# Tuning an antibody Fv against a glutaredoxin

The target was glutaredoxin from Rhodobacter: MRVELYRTRNCTEGQQVALWLWRAGVPHGDRDLSDPAVSADLRKRTRIGISPVVLVDGRAVWGTAREQIRRLRGLGIG

The starting Fv, numbered sequentially along each chain, was: VH: EVQLQQSGAELVRPGALVKLSCKASGFTIRGYEMHWVKQRPEQGLELIGWIFQANGKTIYDPKFQDKASITADTSSNTAYLQLSSLTSEDTAVYYCARLDDDEPQYWGQGTTLTVSS VL: DIKMTQSPSSMSASLGESVTITCKASRDINNALSWYQQKPWKSPKTLIYYTNKLEDGVPSRFSGSGSGQDYSLTISSLESDDTATYYCLQQYGKRDTFGSGTKLELK

Modelled complex:
């Protein structure tokens, strides 16, 4: 499974998701939504413009950090 | 209902080895960080280490690197703490805990270990 | 390793008052800090995780704040049941670190 994290760097929810991915040893991308090209790409793929968002094989997971991590566990990631 | 049930109190002699257990119910330990915490009488909490069995990761505080061995058995849903070469400094209460920040956290009831000559 | 400096080591306060306990990390821990309550002869209980998120079943008079290296637990409207020792824990690095604890007694 391919995991890509999209977030702004000062987003506390995004920091929590990033920390979990790192501690759990999950390989992932970490894309900065403050880059207009990154933000535009996410909106084009998903219609989502919030931080944080995780894409798992292109499918979007969003919500609070706790909600996103629970969904990632449910997909067998981690 | 999530519960962490720890093994009973131990009274052992210096130089011995002891293995403490922590049986989880209400969740599968494989996908969580299972922590072990030491508390000496009238002292604070000290991390021993933790295990995240899903990726084979075990982390120890340097103070316990040569003292402690943390393992887990997914089939019995039980985490273990082994302590070797016991001394009076190992007399303490030992807690297991699930301290992941993405799920409710839980603590076991503690196991009292007394090392007496 | 990340060192945690918790203060004060002990304090007394009156019913209905507010108190604040602090933890300072030796480096930025990116909000990865939790607060625990331990009553005599009992296991610790989680109050706050990830700086300011209240654990289920914990009264809202407990609150957490902070960022970077500096974090606080505030207990408002103190009740006699709040007599306990309080600990912080950082989980930013591989190896977690507890603060040394704060004993709180009600007058």

All structures and binding effects described here were predicted by computer, and none was measured.

## CDR-H2 and the VL contacts

Predicted affinity following VH W50→Y/N55→Y and VL Y50→F/G93→F turned out about unchanged. In CDR-H2, VH Y55 traded a hydrogen bond to the target's A24 backbone for one to G78, and lay against A24, V26, I77 and G78. In CDR-L2, VL F50 lost tyrosine's bond to the target's Q16 backbone but touched more of that helix, while VL F93 lost a backbone bond to target R23. Gains and losses may have cancelled, and the starting design remained the baseline.

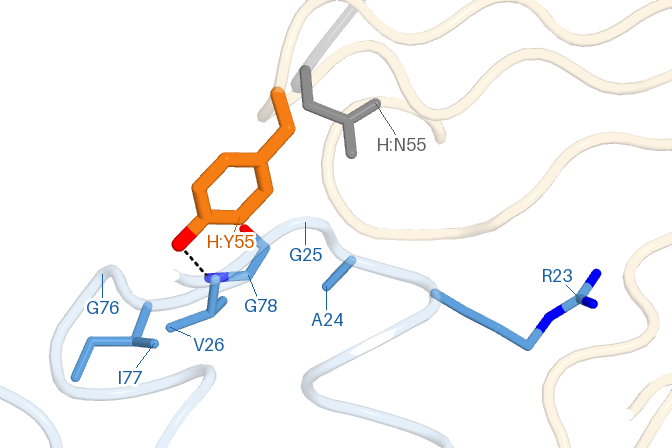
VH N55→Y is shown near target A24, V26, I77 and G78, with the old side chain gray, the new one orange and the target's residues blue. Here and below, any dashes link polar atoms that lie close in one sampled model; the text goes by what most predictions agree on, which may be fewer bonds.

After VH W50→Y and VL Y49→D/Y50→F/Q91→S, the modelled Fv held the target more tightly than the baseline did. At framework position VL 49, aspartate replaced tyrosine's hydrogen bond and packing with a salt bridge to target R66. VH Y50 added a hydrogen bond to target R23, VL S91 kept the backbone bond to it, and VL F50 covered target T12, Q15 and Q16. The new charge pair plausibly helped, though no substitution was isolated. All four were carried forward.

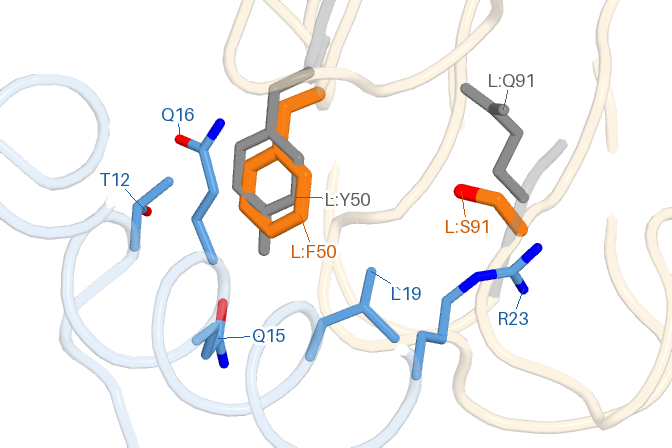
VL Y50→F/Q91→S is shown with target T12, Q15, Q16, L19 and R23.

## The CDR-H3 loop

Following VH D101→W, the target was predicted to be bound worse than by the baseline. The backbone of VH D101 had hydrogen-bonded to target Q16 and R66. Tryptophan gave up those bonds to rest against target Q16, L19, W20 and R23, apparently a poor exchange, and the variant was dropped.

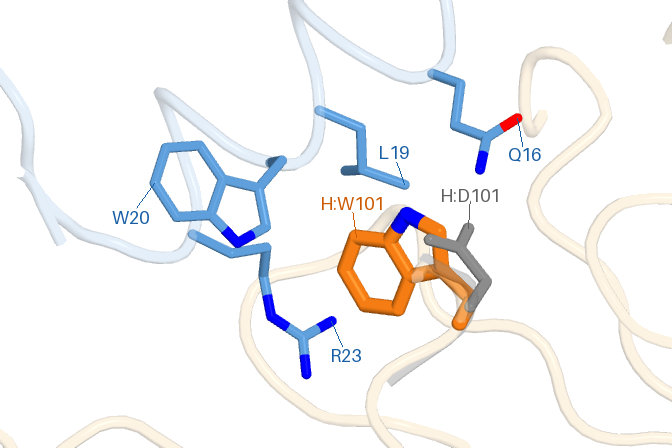
VH D101→W is shown with target Q16, L19, W20 and R23.

Computed affinity following VH D101→W/P104→L turned out higher. This time the tryptophan lay against target R66 and I69, whose hydrocarbon portions suit a broad ring, and VH D102 and VL D49 gained hydrogen bonds to target Q16. Neither proline nor leucine at VH 104 made steady contact, yet that substitution alone separated this variant from the previous one. Removing the rigid proline may have let the loop seat its tryptophan differently. The pair joined the baseline.

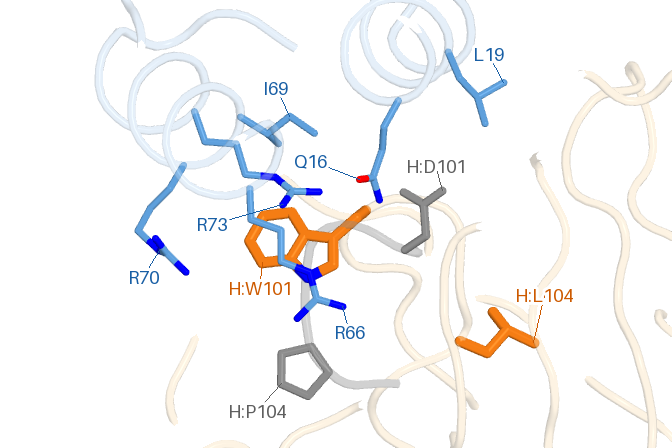
VH D101→W/P104→L is shown with target residues including Q16, R66, I69 and R73.

After VH L99→F/D100→N/D102→N and VL F50→L, the Fv was expected to hold on far more loosely than the baseline. VH D100 had bonded through its backbone to target R73, VH D102 had bonded to target Q16, and VL F50 had covered the Q16 helix. No reliable complex emerged, so new contacts could not be read. Losing negative charge near an arginine-rich surface, or losing the VL ring, could have been responsible.

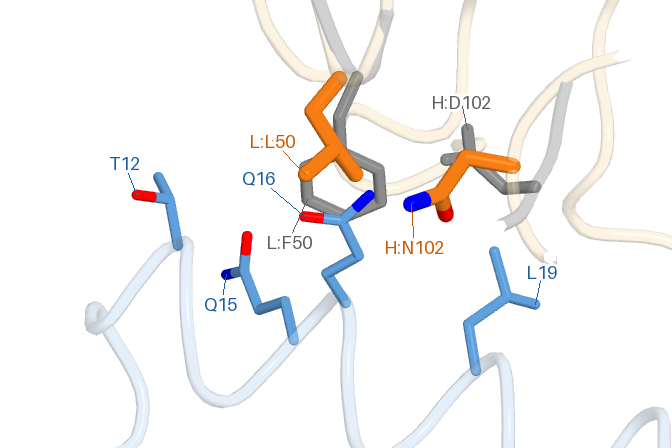
VL F50→L and VH D102→N are laid onto the earlier design's pose beside target T12, Q15, Q16 and L19.

## Around the target's arginines

Following VH Y32→R and VL D49→P/Y92→S/D96→S, predicted binding was far worse than the baseline's. In CDR-H1, VH R32 still lay against target R73 but brought like charges together. VL P49 and S96 gave up the salt bridges to target R66 and R23, respectively. Together, these changes probably spoiled the charge match.

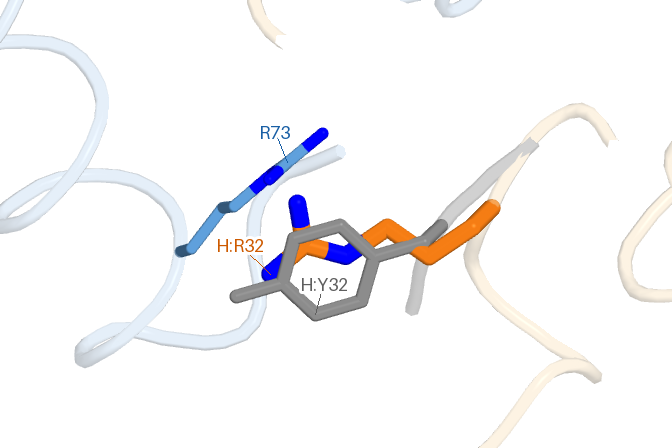
VH Y32→R is shown beside target R73.

Modelled affinity following VH E33→D and VL N31→Y/F50→N/Y92→W turned out far lower, and the Fv could not be placed with confidence. In the baseline, VH E33 formed a salt bridge with target R23, while VL N31 hydrogen-bonded to target Q15 alongside the VL F50 ring. A shorter acid might have fallen short of its partner, and the VL substitutions might have disturbed the fit against the helix.

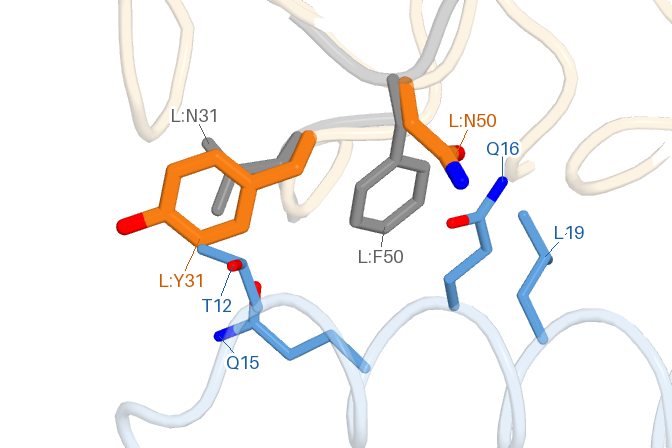
VL N31→Y/F50→N is laid onto the earlier design's pose near target T12, Q15, Q16 and L19.

After VL D49→Y/G93→M, the predicted grip was far looser than the baseline's. In CDR-L3, VL M93 gained packing against target W22 and a backbone bond to R23. The restored VL Y49 leaned on target R66, but the salt bridge and the hydrogen bond to target Q16 were gone. That suggested the aspartate's polar contacts outweighed the added packing, although methionine may have carried its own cost.

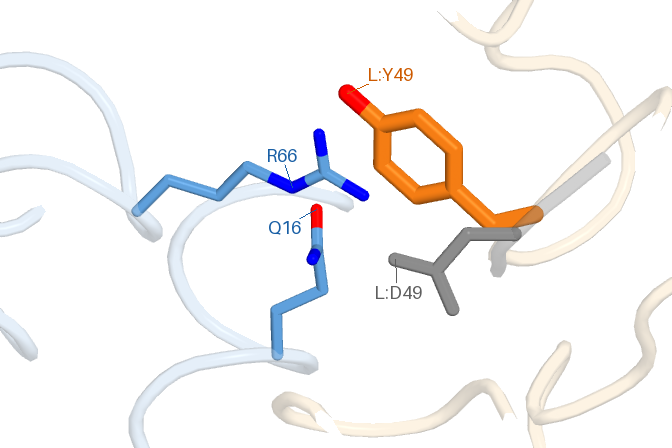
VL D49→Y is shown with target Q16 and R66.

Following VH K57→L, the target was expected to be bound far worse than by the baseline. This CDR-H2 lysine only grazed target R23 in the baseline, although it had bonded to that residue's backbone in the starting design. Leucine's side chain cannot hydrogen-bond, but so light a contact did not explain why the variant had no dependable binding mode.

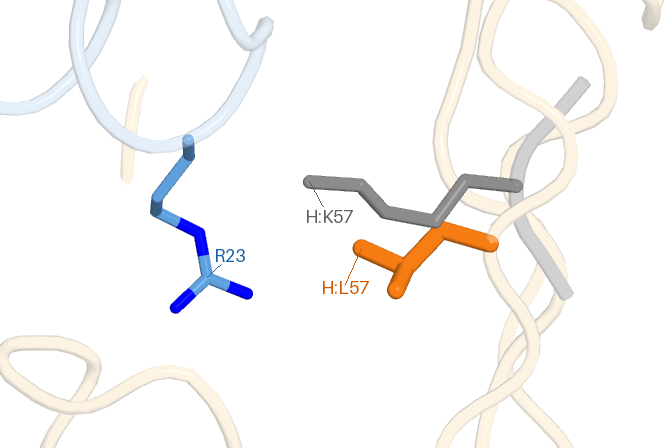
VH K57→L is shown near target R23.

Computed affinity following VH Y32→D/W101→E and VL D49→W/Y92→N turned out far lower, with no trustworthy structure of the complex. The variant removed the VH rings lying against target R73, R66 and I69, along with the VL aspartate paired with R66. Adding acids near the arginines apparently could not make up for those losses.

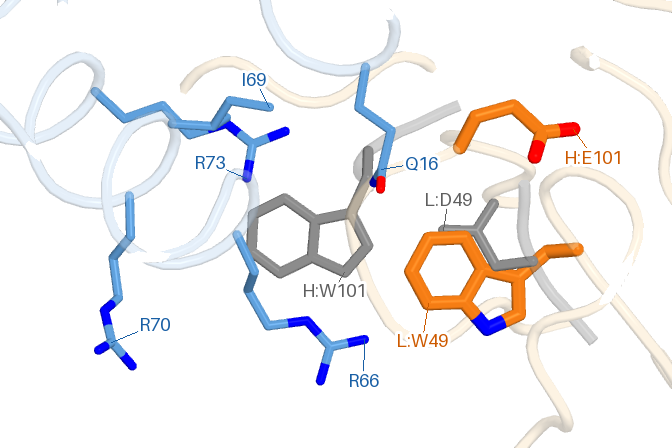
VH W101→E and VL D49→W are shown with target Q16, R66, I69, R70 and R73.

## The aromatic contacts and their neighbours

After VL F50→L, the Fv was predicted to hold on far more loosely than the baseline. Phenylalanine had spread across target T12, Q15 and Q16, whereas the leucine variant found no convincing placement. Since the original tyrosine had also supported a complex, this patch seemed to need a broad, flat ring more than mere hydrophobicity.

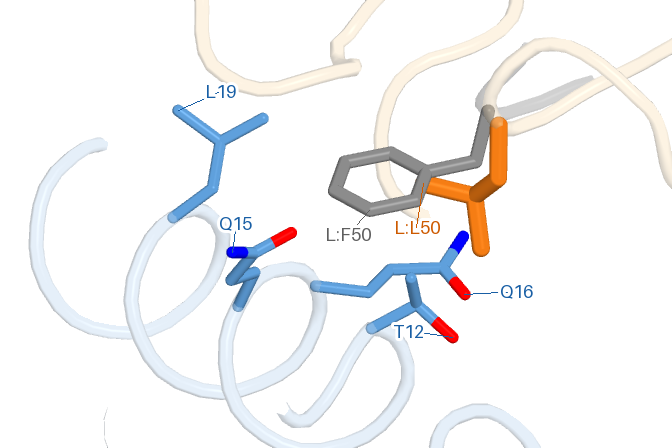
VL F50→L is laid onto the earlier design's pose against target T12, Q15, Q16 and L19.

Following VH H35→D and VL G93→E, modelled binding was far worse than the baseline's. Both original residues had only brushed target R23, with the glycine also near target W22. Acids in tight spaces can pay for shedding water without finding a partner, but the variant's geometry was too uncertain to show a cause.

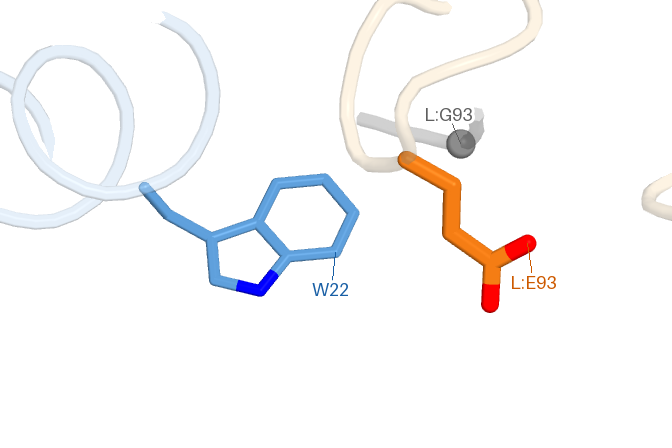
VL G93→E is shown beside target W22.

Predicted affinity following VH G31→V/Y32→P/W101→F and VL Y92→L turned out far lower, and no clear binding arrangement emerged. VH Y32 had rested on target R73, and VH W101 on target R66 and I69. Valine and proline could have reshaped CDR-H1, while phenylalanine offered less surface than tryptophan.

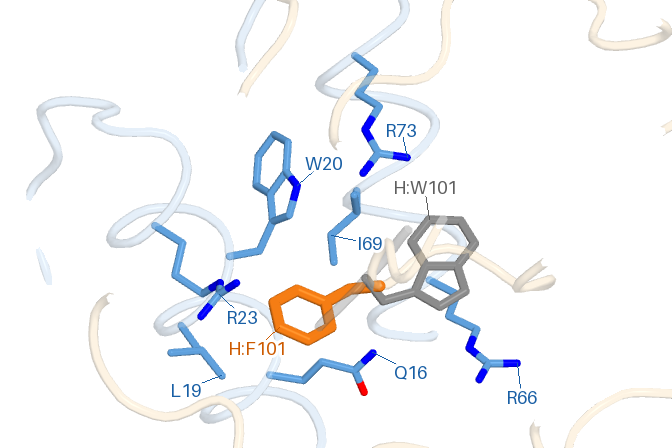
VH W101→F is shown among target residues including W20, R66, I69 and R73.

After VH Y32→K/F52→M and VL F50→G/S91→D, the computed hold was far looser than the baseline's. The variant stripped away the rings facing target R73, A24 and G78, and the Q16 helix, and it put a positive charge where VH Y32 had met R73. Any of these could have hurt, but there was no reliable model to distinguish them.

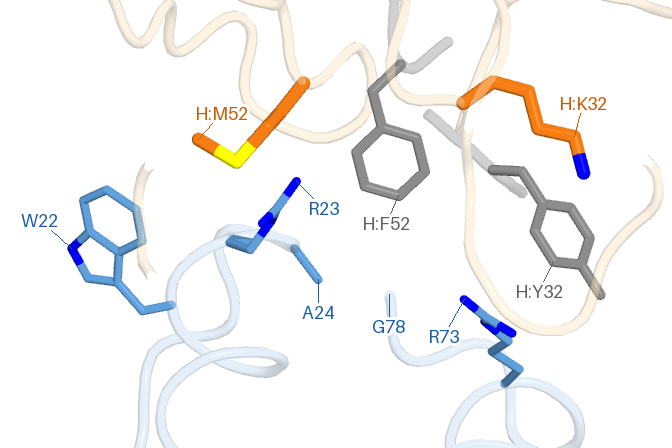
VH Y32→K/F52→M is shown with target W22, R23, A24, R73 and G78.

## CDR-H1 and CDR-L1

Following VH Y32→R/Y50→L and VL N31→R/Y92→V, the target was predicted to be bound far worse than by the baseline. VH R32 again sat near the like-charged target R73, and VL R31 lost asparagine's hydrogen bond to target Q15. VH D100 and D102 gained salt bridges to R73 while losing their earlier hydrogen bonds. Repulsion and lost polar contacts probably outweighed the gains.

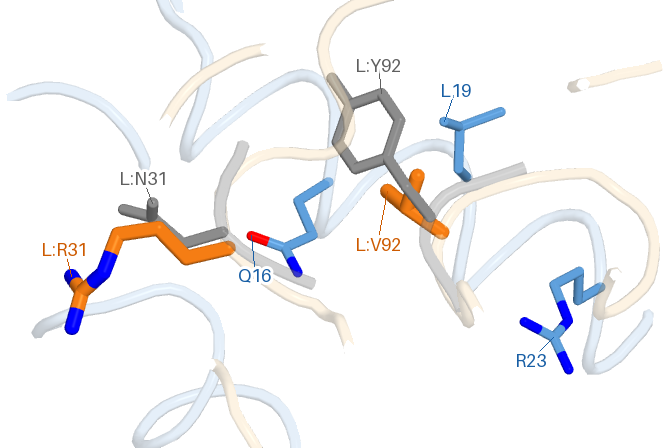
VL N31→R/Y92→V is shown near target Q16, L19 and R23, with the old binder laid onto the new pose.

Modelled affinity following VH G31→L and VL N30→D/D49→A/F50→H turned out far lower, leaving the Fv's position unresolved. VL N30 had hydrogen-bonded to target Q15, VL D49 had linked target Q16 and R66, and VL F50 had covered the adjoining helix surface. Altering these neighbours together likely undermined the VL side of the interface.

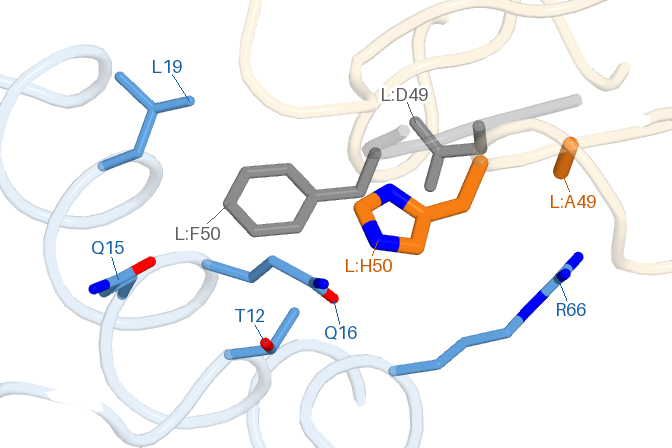
VL D49→A/F50→H is shown with target T12, Q15, Q16, L19 and R66.

## CDR-H3 beside target R66

After VH E103→L, the Fv was predicted to hold the target more tightly than the baseline did. Glutamate had formed a salt bridge with target R66, which leucine scarcely reached. A backbone bond to target R73 also shifted from VH D100 to VH G31, and VH F52 lost touch with target G78. These contacts did not readily explain the gain. With VL D49 and E55 pairing with R66 in the resulting model, the VH acid may have been surplus charge in a crowded spot. The substitution was kept.

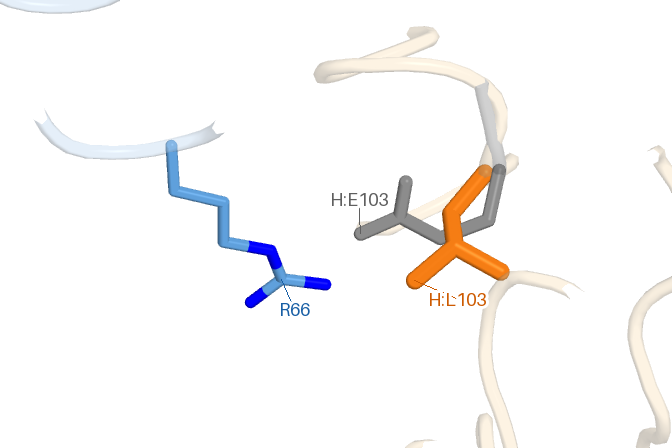
VH E103→L is shown beside target R66.

## The whole interface

The best design combined VH W50→Y/D101→W/E103→L/P104→L with VL Y49→D/Y50→F/Q91→S. It was predicted to bind far better than the starting Fv, and its interface was modelled with confidence.

Its sequence was: VH: EVQLQQSGAELVRPGALVKLSCKASGFTIRGYEMHWVKQRPEQGLELIGYIFQANGKTIYDPKFQDKASITADTSSNTAYLQLSSLTSEDTAVYYCARLDWDLLQYWGQGTTLTVSS VL: DIKMTQSPSSMSASLGESVTITCKASRDINNALSWYQQKPWKSPKTLIDFTNKLEDGVPSRFSGSGSGQDYSLTISSLESDDTATYYCLQSYGKRDTFGSGTKLELK

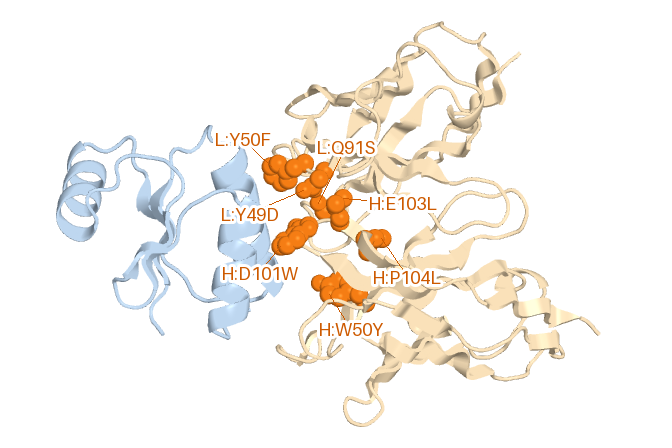
The final complex is shown with the target pale blue, the binder pale orange and the side chains that differ from the start as orange spheres.

The predictions favored well-placed acids facing the target's arginines: VH E33 and VL D96 at R23, and VL D49 and E55 at R66. They also favored aromatic rings against its helices, with VH Y32 on R73, VH F52 on A24 and, most clearly, VL F50 across T12, Q15 and Q16. VH W101 on target R66 and I69 was favored only alongside VH L104. Polar side chains completed the fit: VL N30 and N31 met target Q15, VH D102 and VL K53 met Q16, and VH N55 and K57 met the target's backbone.

The changes to avoid, on these predictions, were leucine at VL 50 or VH 57, each costly alone. Positive charge at VH 32 and loss of the VL 49 aspartate also looked unfavorable, though both were tested only alongside other substitutions. Extra acids brought no automatic benefit, and VH 103 did better as leucine, so the placement of charge appeared to matter more than its amount.